A loop leucine on the target, cystatin-B from percomorph fish, lay where the starting nanobody's CDR1, CDR3 and framework came together. Every structure and binding effect described here was computed, and none was measured.

Target sequence: MAPKMLPVSFTDPRKPDEEIRNICVQMKPEAEKKTGKDYKVFHALEYRSQVVEGVNYLIKVDIGEKDHCLHLLVYQDLSGKNTLTGVKEAKMDDPLEPFNVNTA

Starting nanobody, numbered sequentially along the chain: EVQLVESGGGLVQPGGSLRLSCAASGGTFKYYYAGWFRQAPGKEREFVAAILTDDGSTAYADSVKGRFTISADNSKNTAYLQMNSLKPEDTAVYYCAKQARNAGADWGQGTLVTVSS

Predicted structure:
Amino acid sequence: MAPKMLPVSFTDPRKPDEEIRNICVQMKPEAEKKTGKDYKVFHALEYRSQVVEGVNYLIKVDIGEKDHCLHLLVYQDLSGKNTLTGVKEAKMDDPLEPFNVNTA
Amino acid sequence: EVQLVESGGGLVQPGGSLRLSCAASGGTFKYYYAGWFRQAPGKEREFVAAILTDDGSTAYADSVKGRFTISADNSKNTAYLQMNSLKPEDTAVYYCAKQARNAGADWGQGTLVTVSS
């Protein structure tokens, strides 16, 4: 396992830049639909990237709760379109890891 | 208008090597993504390799993993594809794509690679 390359993994977590914060803001309405909640606070805290044919982003989002946050999966295709592919309710100290998308 | 120019294609024998280059000109974009795609006659375009230029992470199609290496030189705004151990099935027109974050990708016109005895 160690000498053999795993399937393409996400990068180490990084602090968001303005473009990641913009993706986070853009995804807020769809995240609210998927969780059934309205968020007063919705700020990217960190992100990881995975290069595929386009780029998958895994974003940790502050929702204004001390112990809880959201993890978002967002796919940006080669046309520049961002699609929210998954949302996970998580604890603030949960590692930012890829997850299987639950059905609505 | 930005133009992407591929170079480095040609005719090579099986087992040989080529290095493709993709340079951007005619604009000042910061590209976060560079990728190589290829299309053989009668087939659909397929993904070959991509790199995120800000953190250096890469991905490869299974058919080229271990033989091809993508890299980028941010100071020259250029992406490279080093192709080693070439096989006849690598014969295709190779296209470069570069993408700024939250924008559509720009594409080159392609460079032909032929691997034949």

That leucine was L78. The site also included the target's V51–V55 turn, R14 opposite the binder's CDR2, and a helix carrying E19, I20 and I23. Each mutant was built on and compared with the current lead, initially the starting nanobody, and edits were carried forward only where stated.

## Mutant 1

Y33→R + D54→N replaced a CDR1 tyrosine lying against the target's turn and L78, and a CDR2 aspartate paired with target R14. Computed binding went down. No reliable pose emerged, but arginine may have been a poor substitute for the ring.

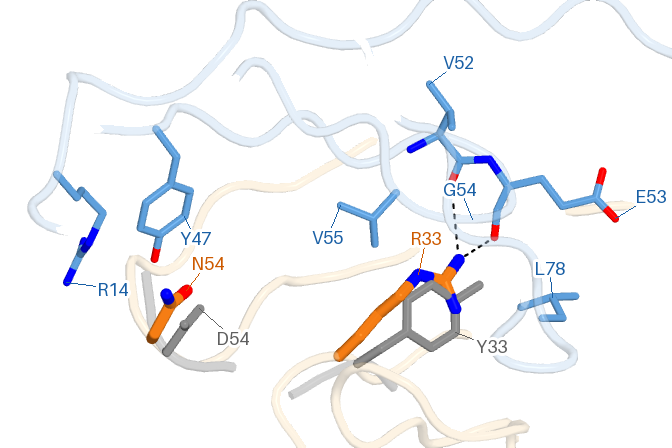
Y33→R + D54→N near target R14, E53 and L78, with old side chains gray, new ones orange and target residues blue. Here and below, any dashes link polar atoms that lie close in one sampled model; a bond that most other predictions lack is treated as absent in the text.

## Mutant 2

D55→Q + T58→D + R101→I changed another partner of target R14, a threonine grazing target V8 and V51, and a CDR3 arginine salt-bridged to target D17 and E19. The mutant was predicted to bind far worse. Without a trustworthy pose, no single edit could be blamed.

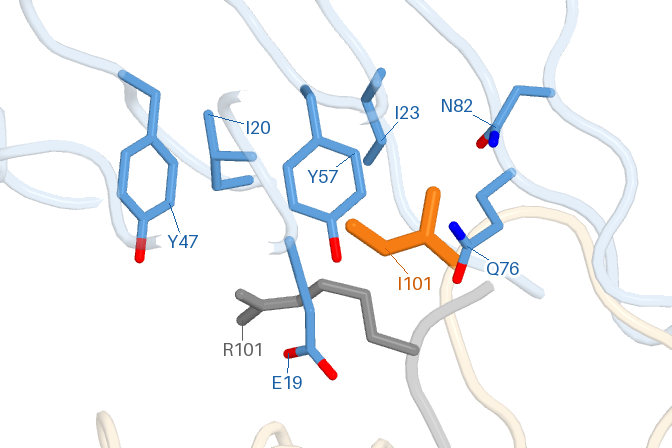
R101→I laid onto the earlier pose, near target E19, I20 and Y57.

## Mutant 3

Y33→F + R101→G removed the tyrosine's hydroxyl and the arginine's side chain, hydrogen-bond partners of the target's E53 backbone and Y57, respectively. Binding became much less likely, by the model. The pose was uncertain; lost contacts and a looser CDR3 may both have contributed.

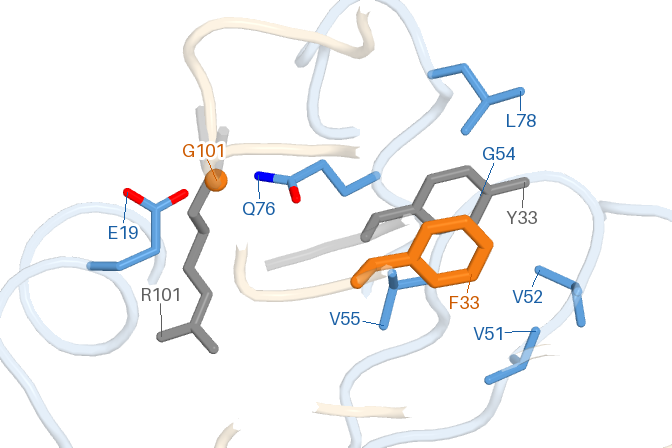
Y33→F + R101→G beside target E19, V51 and L78.

## Mutant 4

In CDR1, Y32→L + Y33→T exchanged adjacent tyrosines, one hydrogen-bonded to target E19 and the other resting on the target's turn. Computed binding fell sharply. No clear placement followed, though threonine was plausibly too short to cover the same surface.

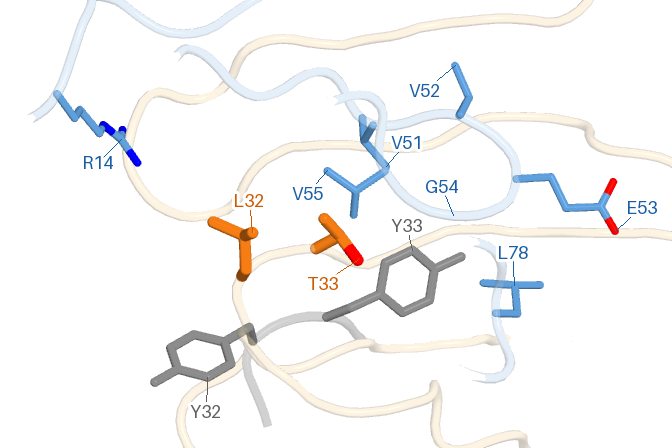
Y32→L + Y33→T with target V51, E53 and L78.

## Mutant 5

L52→S + S57→V altered a CDR2 leucine touching target V51 and a serine skimming target T11 and V51. This pair was predicted to bind worse. The geometry was unresolved, but serine at 52 probably offered less nonpolar contact.

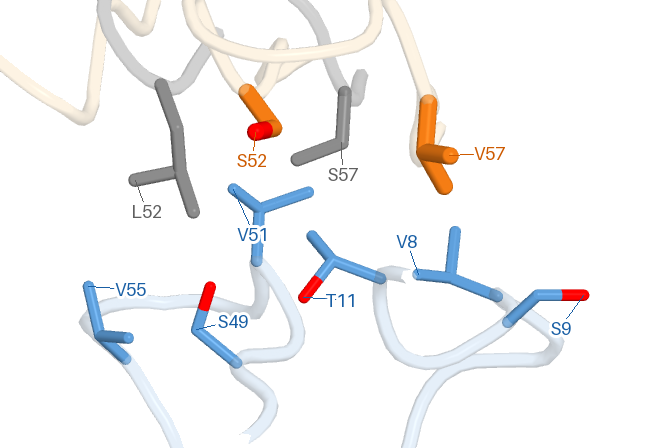
L52→S + S57→V near target T11, V51 and V55.

## Mutant 6

Y33→Q + R101→L replaced the ring on the target's turn and the arginine facing target D17 and E19. By the model, this mutant was far less likely to bind. Lost aromatic packing was one possible cause, with no dependable structure to check.

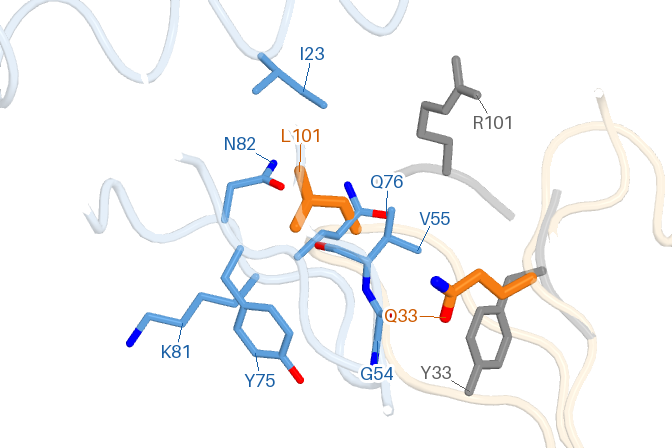
Y33→Q + R101→L laid onto the earlier pose, near target I23, V55 and Q76.

## Mutant 7

S57→L + R101→W enlarged the serine near target T11 and put an indole where arginine had met target D17, E19 and Y57. Computed binding dropped. The new side chains could not be placed reliably, leaving the cause open.

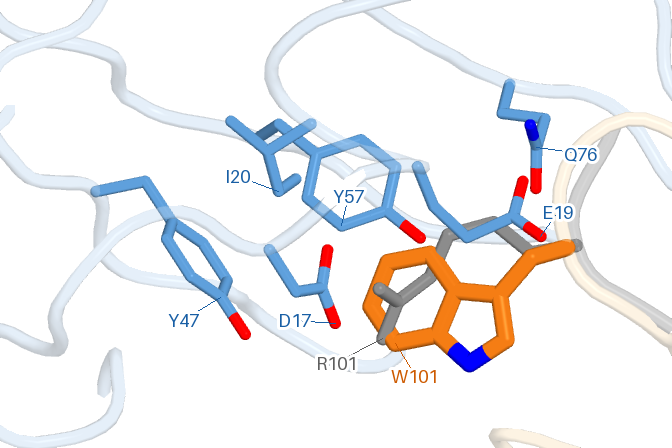
R101→W beside target D17, E19 and Y57.

## Mutant 8

A50→K + S57→T + R101→P changed two small residues brushing target V51, along with the arginine against target E19. The prediction was for much worse binding. No pose was convincing; lysine might have crowded the target's turn, or proline distorted CDR3.

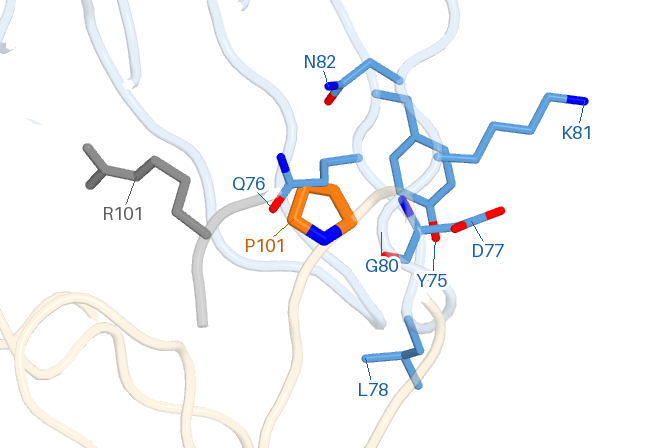
R101→P laid onto the earlier pose, with target Q76, L78 and N82.

## Mutant 9

L52→E + Q99→F + N102→R replaced the leucine on target V51 and two CDR3 amides: Q99 hydrogen-bonded to the target's D77 and L78 backbone, and N102 to target Q76. Computed binding went down steeply. The arrangement was uncertain, but charge beside a valine and bulk in place of the amides were both plausible costs.

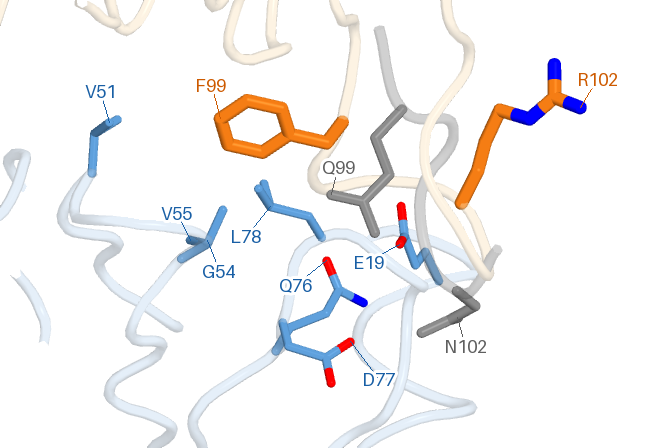
Q99→F + N102→R near target Q76, D77 and L78.

## Mutant 10

T58→M + Q99→Y swapped the threonine at the edge of target V8 and the glutamine holding the target's L78 loop. Binding was much less likely, by the model. Although no firm pose supported the idea, a rigid ring may have fitted poorly at 99.

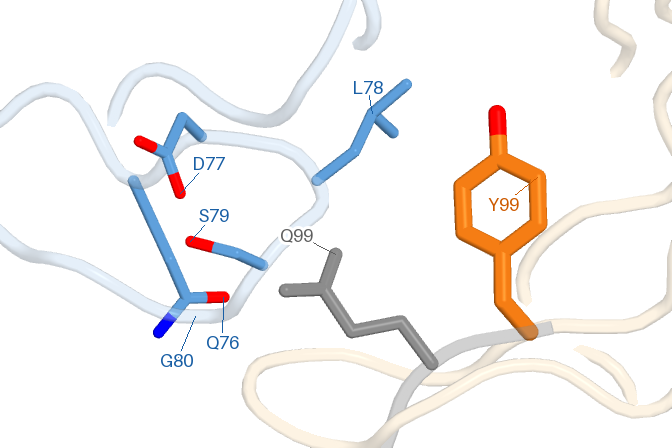
Q99→Y beside target Q76 through G80.

## Mutant 11

Y33→D + D55→R + A59→G changed two residues contacting target V51 and reversed a charge facing target R14. The mutant was predicted to bind much worse. Its placement was unclear; reduced packing and repulsion between arginines could each have mattered.

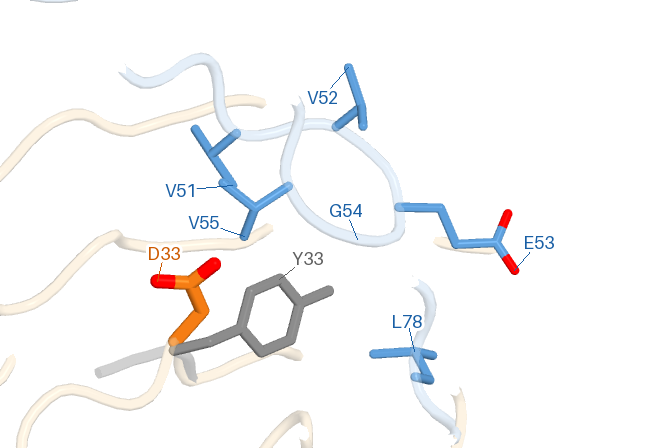
Y33→D laid onto the earlier pose, with target V51, E53 and L78.

## Mutant 12

D55→E + R101→N + G104→F altered the partners of target R14 and E19, plus a CDR3 glycine sharing a backbone hydrogen bond with target S79. Computed binding fell a long way. No settled pose separated the edits, though phenylalanine may have been too large at 104.

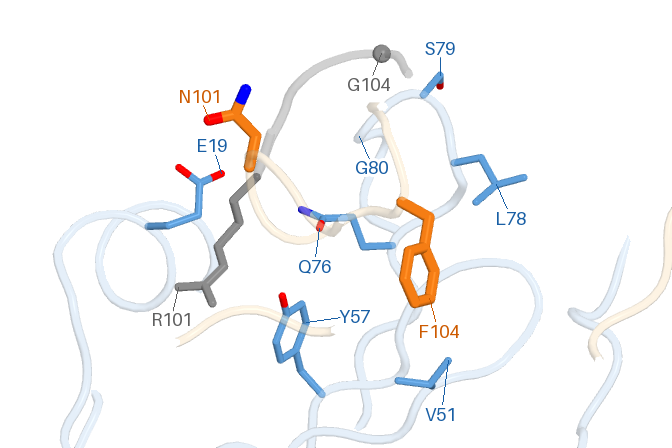
R101→N + G104→F near target E19, Y57 and S79.

## Mutant 13

Y32→N + D55→Q + G104→A replaced the tyrosine bonded to target E19, the aspartate paired with target R14 and the glycine beside target S79. Computed binding rose sharply, and the mutant became the current lead with all three edits.

Binder Q55 hydrogen-bonded to target T11 and lay against T11 and R14, binder A104 rested on target S79, and binder N32 made no lasting contact. Elsewhere, R101 gained packing against target Y57, and N102 a hydrogen bond to the target's E19 backbone. A closer fit of CDR2 and CDR3 probably helped, but no edit could be credited alone.

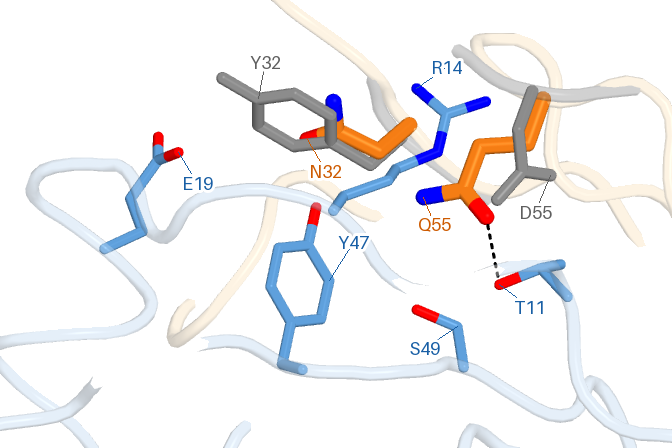
Y32→N + D55→Q with target T11, R14 and E19.

## Mutant 14

Y33→L + D54→P + A104→L changed the ring on the target's turn, an aspartate now only grazing target R14, and the alanine on target S79. By the model, binding was far less likely. No credible pose remained; the missing ring, a constrained CDR2 or bulk at 104 might have been responsible.

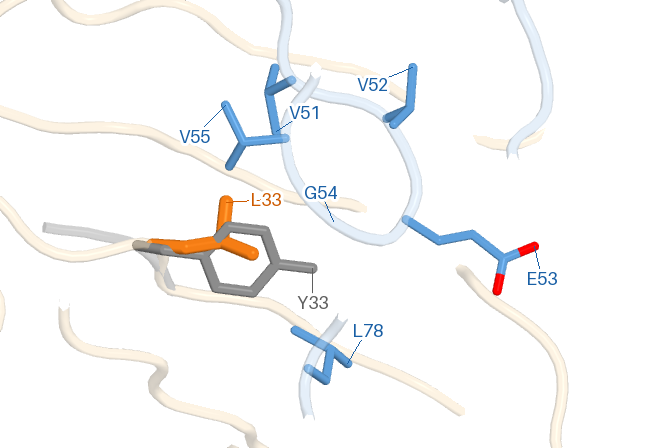
Y33→L laid onto the earlier pose, near target V51, V55 and L78.

## Mutant 15

Y33→R + N102→Q replaced the tyrosine spanning the target's turn and L78, and the asparagine contacting target E19, I23, Q76 and N82. This combination was predicted to bind far worse.

Binder R33 kept the hydrogen bond to the target's E53 backbone but lost the ring's packing. Binder Q102 retained only target E19, and R101 let go of target Y57. The surviving hydrogen bonds apparently could not make up for the poorer fit.

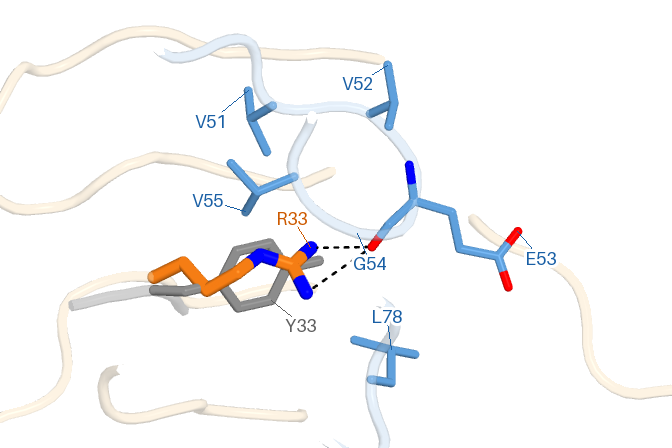
Y33→R beside target V51, E53 and L78.

## Mutant 16

F29→L + Q99→K changed a CDR1 phenylalanine with no stable target contact and the glutamine touching target D77 and L78. Computed binding went up, so both edits passed into the current lead.

Binder K99 hydrogen-bonded to target Q76 and lay along Q76 and L78, while N102 lost its bond to target N82. Lysine's flexible stem and polar tip seemed suited to this spot, although L29, still without steady contact, could have helped indirectly.

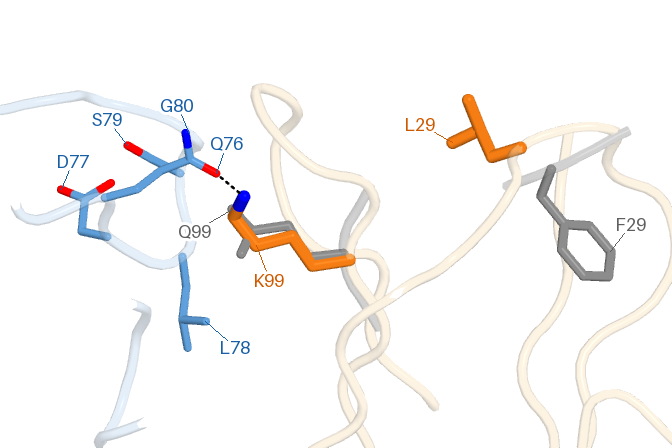
F29→L + Q99→K with target Q76, D77 and L78.

## Mutant 17

L52→E + Q55→D put acids in place of the leucine on target V51 and V55 and the glutamine then hydrogen-bonded to target T11, Y47 and S49. The mutant was much less likely to bind, by the model.

Binder D55 recovered the salt bridge to target R14 but lacked those hydrogen bonds, E52 scarcely reached target V51, and R101 lost contact with target I20. The ion pair was probably poor compensation.

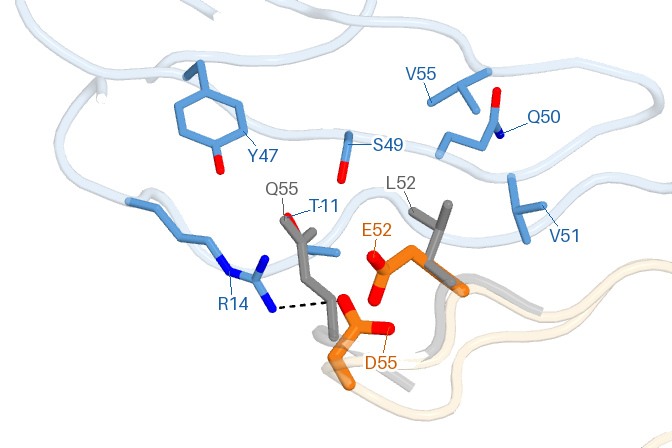
L52→E + Q55→D near target T11, R14 and V51.

## Mutant 18

Y33→N + R101→A shortened the tyrosine on the target's turn and the arginine contacting target D17, E19, I20 and Y57. Computed binding dropped heavily. The pose was unreliable, but small side chains presumably left both patches poorly covered.

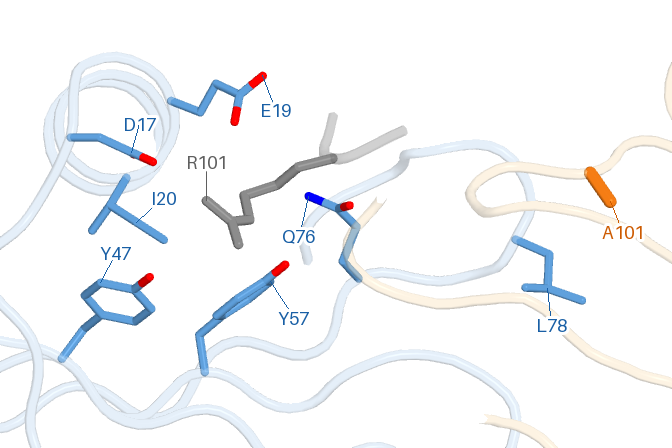
R101→A laid onto the earlier pose, beside target E19, I20 and Y57.

## Mutant 19

K30→S + R101→I replaced a CDR1 lysine lacking steady target contact and the arginine salt-bridged to target D17 and E19. The mutant was predicted to bind better and became the current lead.

Binder I101 nestled against target E19, I20, I23 and Y57, while S30 made no lasting contact. N102 regained its bond to target N82, and K99 lost its packing against target Q76. Nonpolar contact along the helix apparently could replace the salt bridges, though the edits were not tested separately. The same isoleucine had appeared in mutant 2, suggesting that its companions or the earlier background accounted for that loss.

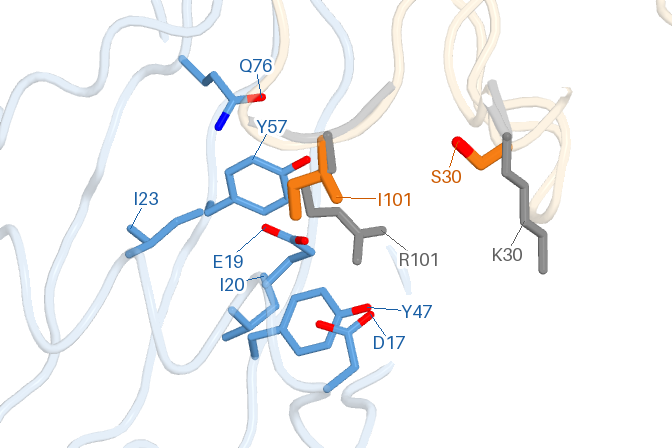
K30→S + R101→I with target E19, I20, I23 and Y57.

## What the target wanted

The best design overall was mutant 19, predicted to bind far better than the start and carrying F29→L + K30→S + Y32→N + D55→Q + Q99→K + R101→I + G104→A.

Final sequence: EVQLVESGGGLVQPGGSLRLSCAASGGTLSYNYAGWFRQAPGKEREFVAAILTDQGSTAYADSVKGRFTISADNSKNTAYLQMNSLKPEDTAVYYCAKKAINAAADWGQGTLVTVSS

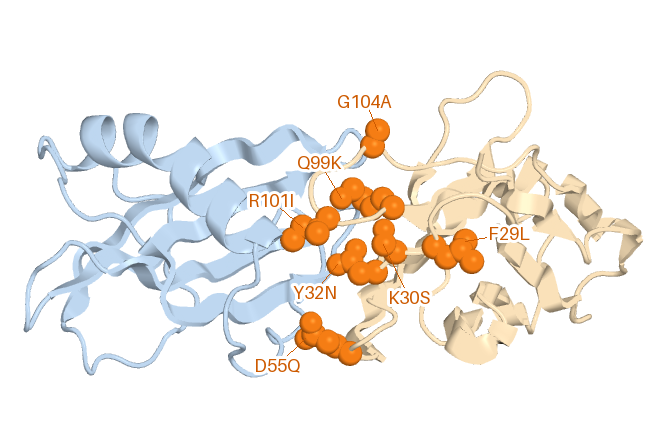
The final complex, with the target pale blue, the binder pale orange and side chains that differ from the start as orange spheres.

The predictions favored aromatic and nonpolar cover for the target's turn and L78, supplied by binder Y33, F37, F47, L52, A59, A105 and W107. Every mutant that replaced Y33 or made 52 polar lowered computed binding, though always alongside other edits.

Around that core, they favored aspartate at binder position 54 facing target R14, glutamine at 55 reaching target T11, and lysine at 99 and asparagine at 102 hydrogen-bonding to target Q76. Branched, nonpolar isoleucine at 101 suited the target's helix, and a small alanine at 104 suited target S79. With the same caution about combined edits, the predictions argued against aromatic rings at 99, very small residues or proline at 101, and bulky side chains at 104.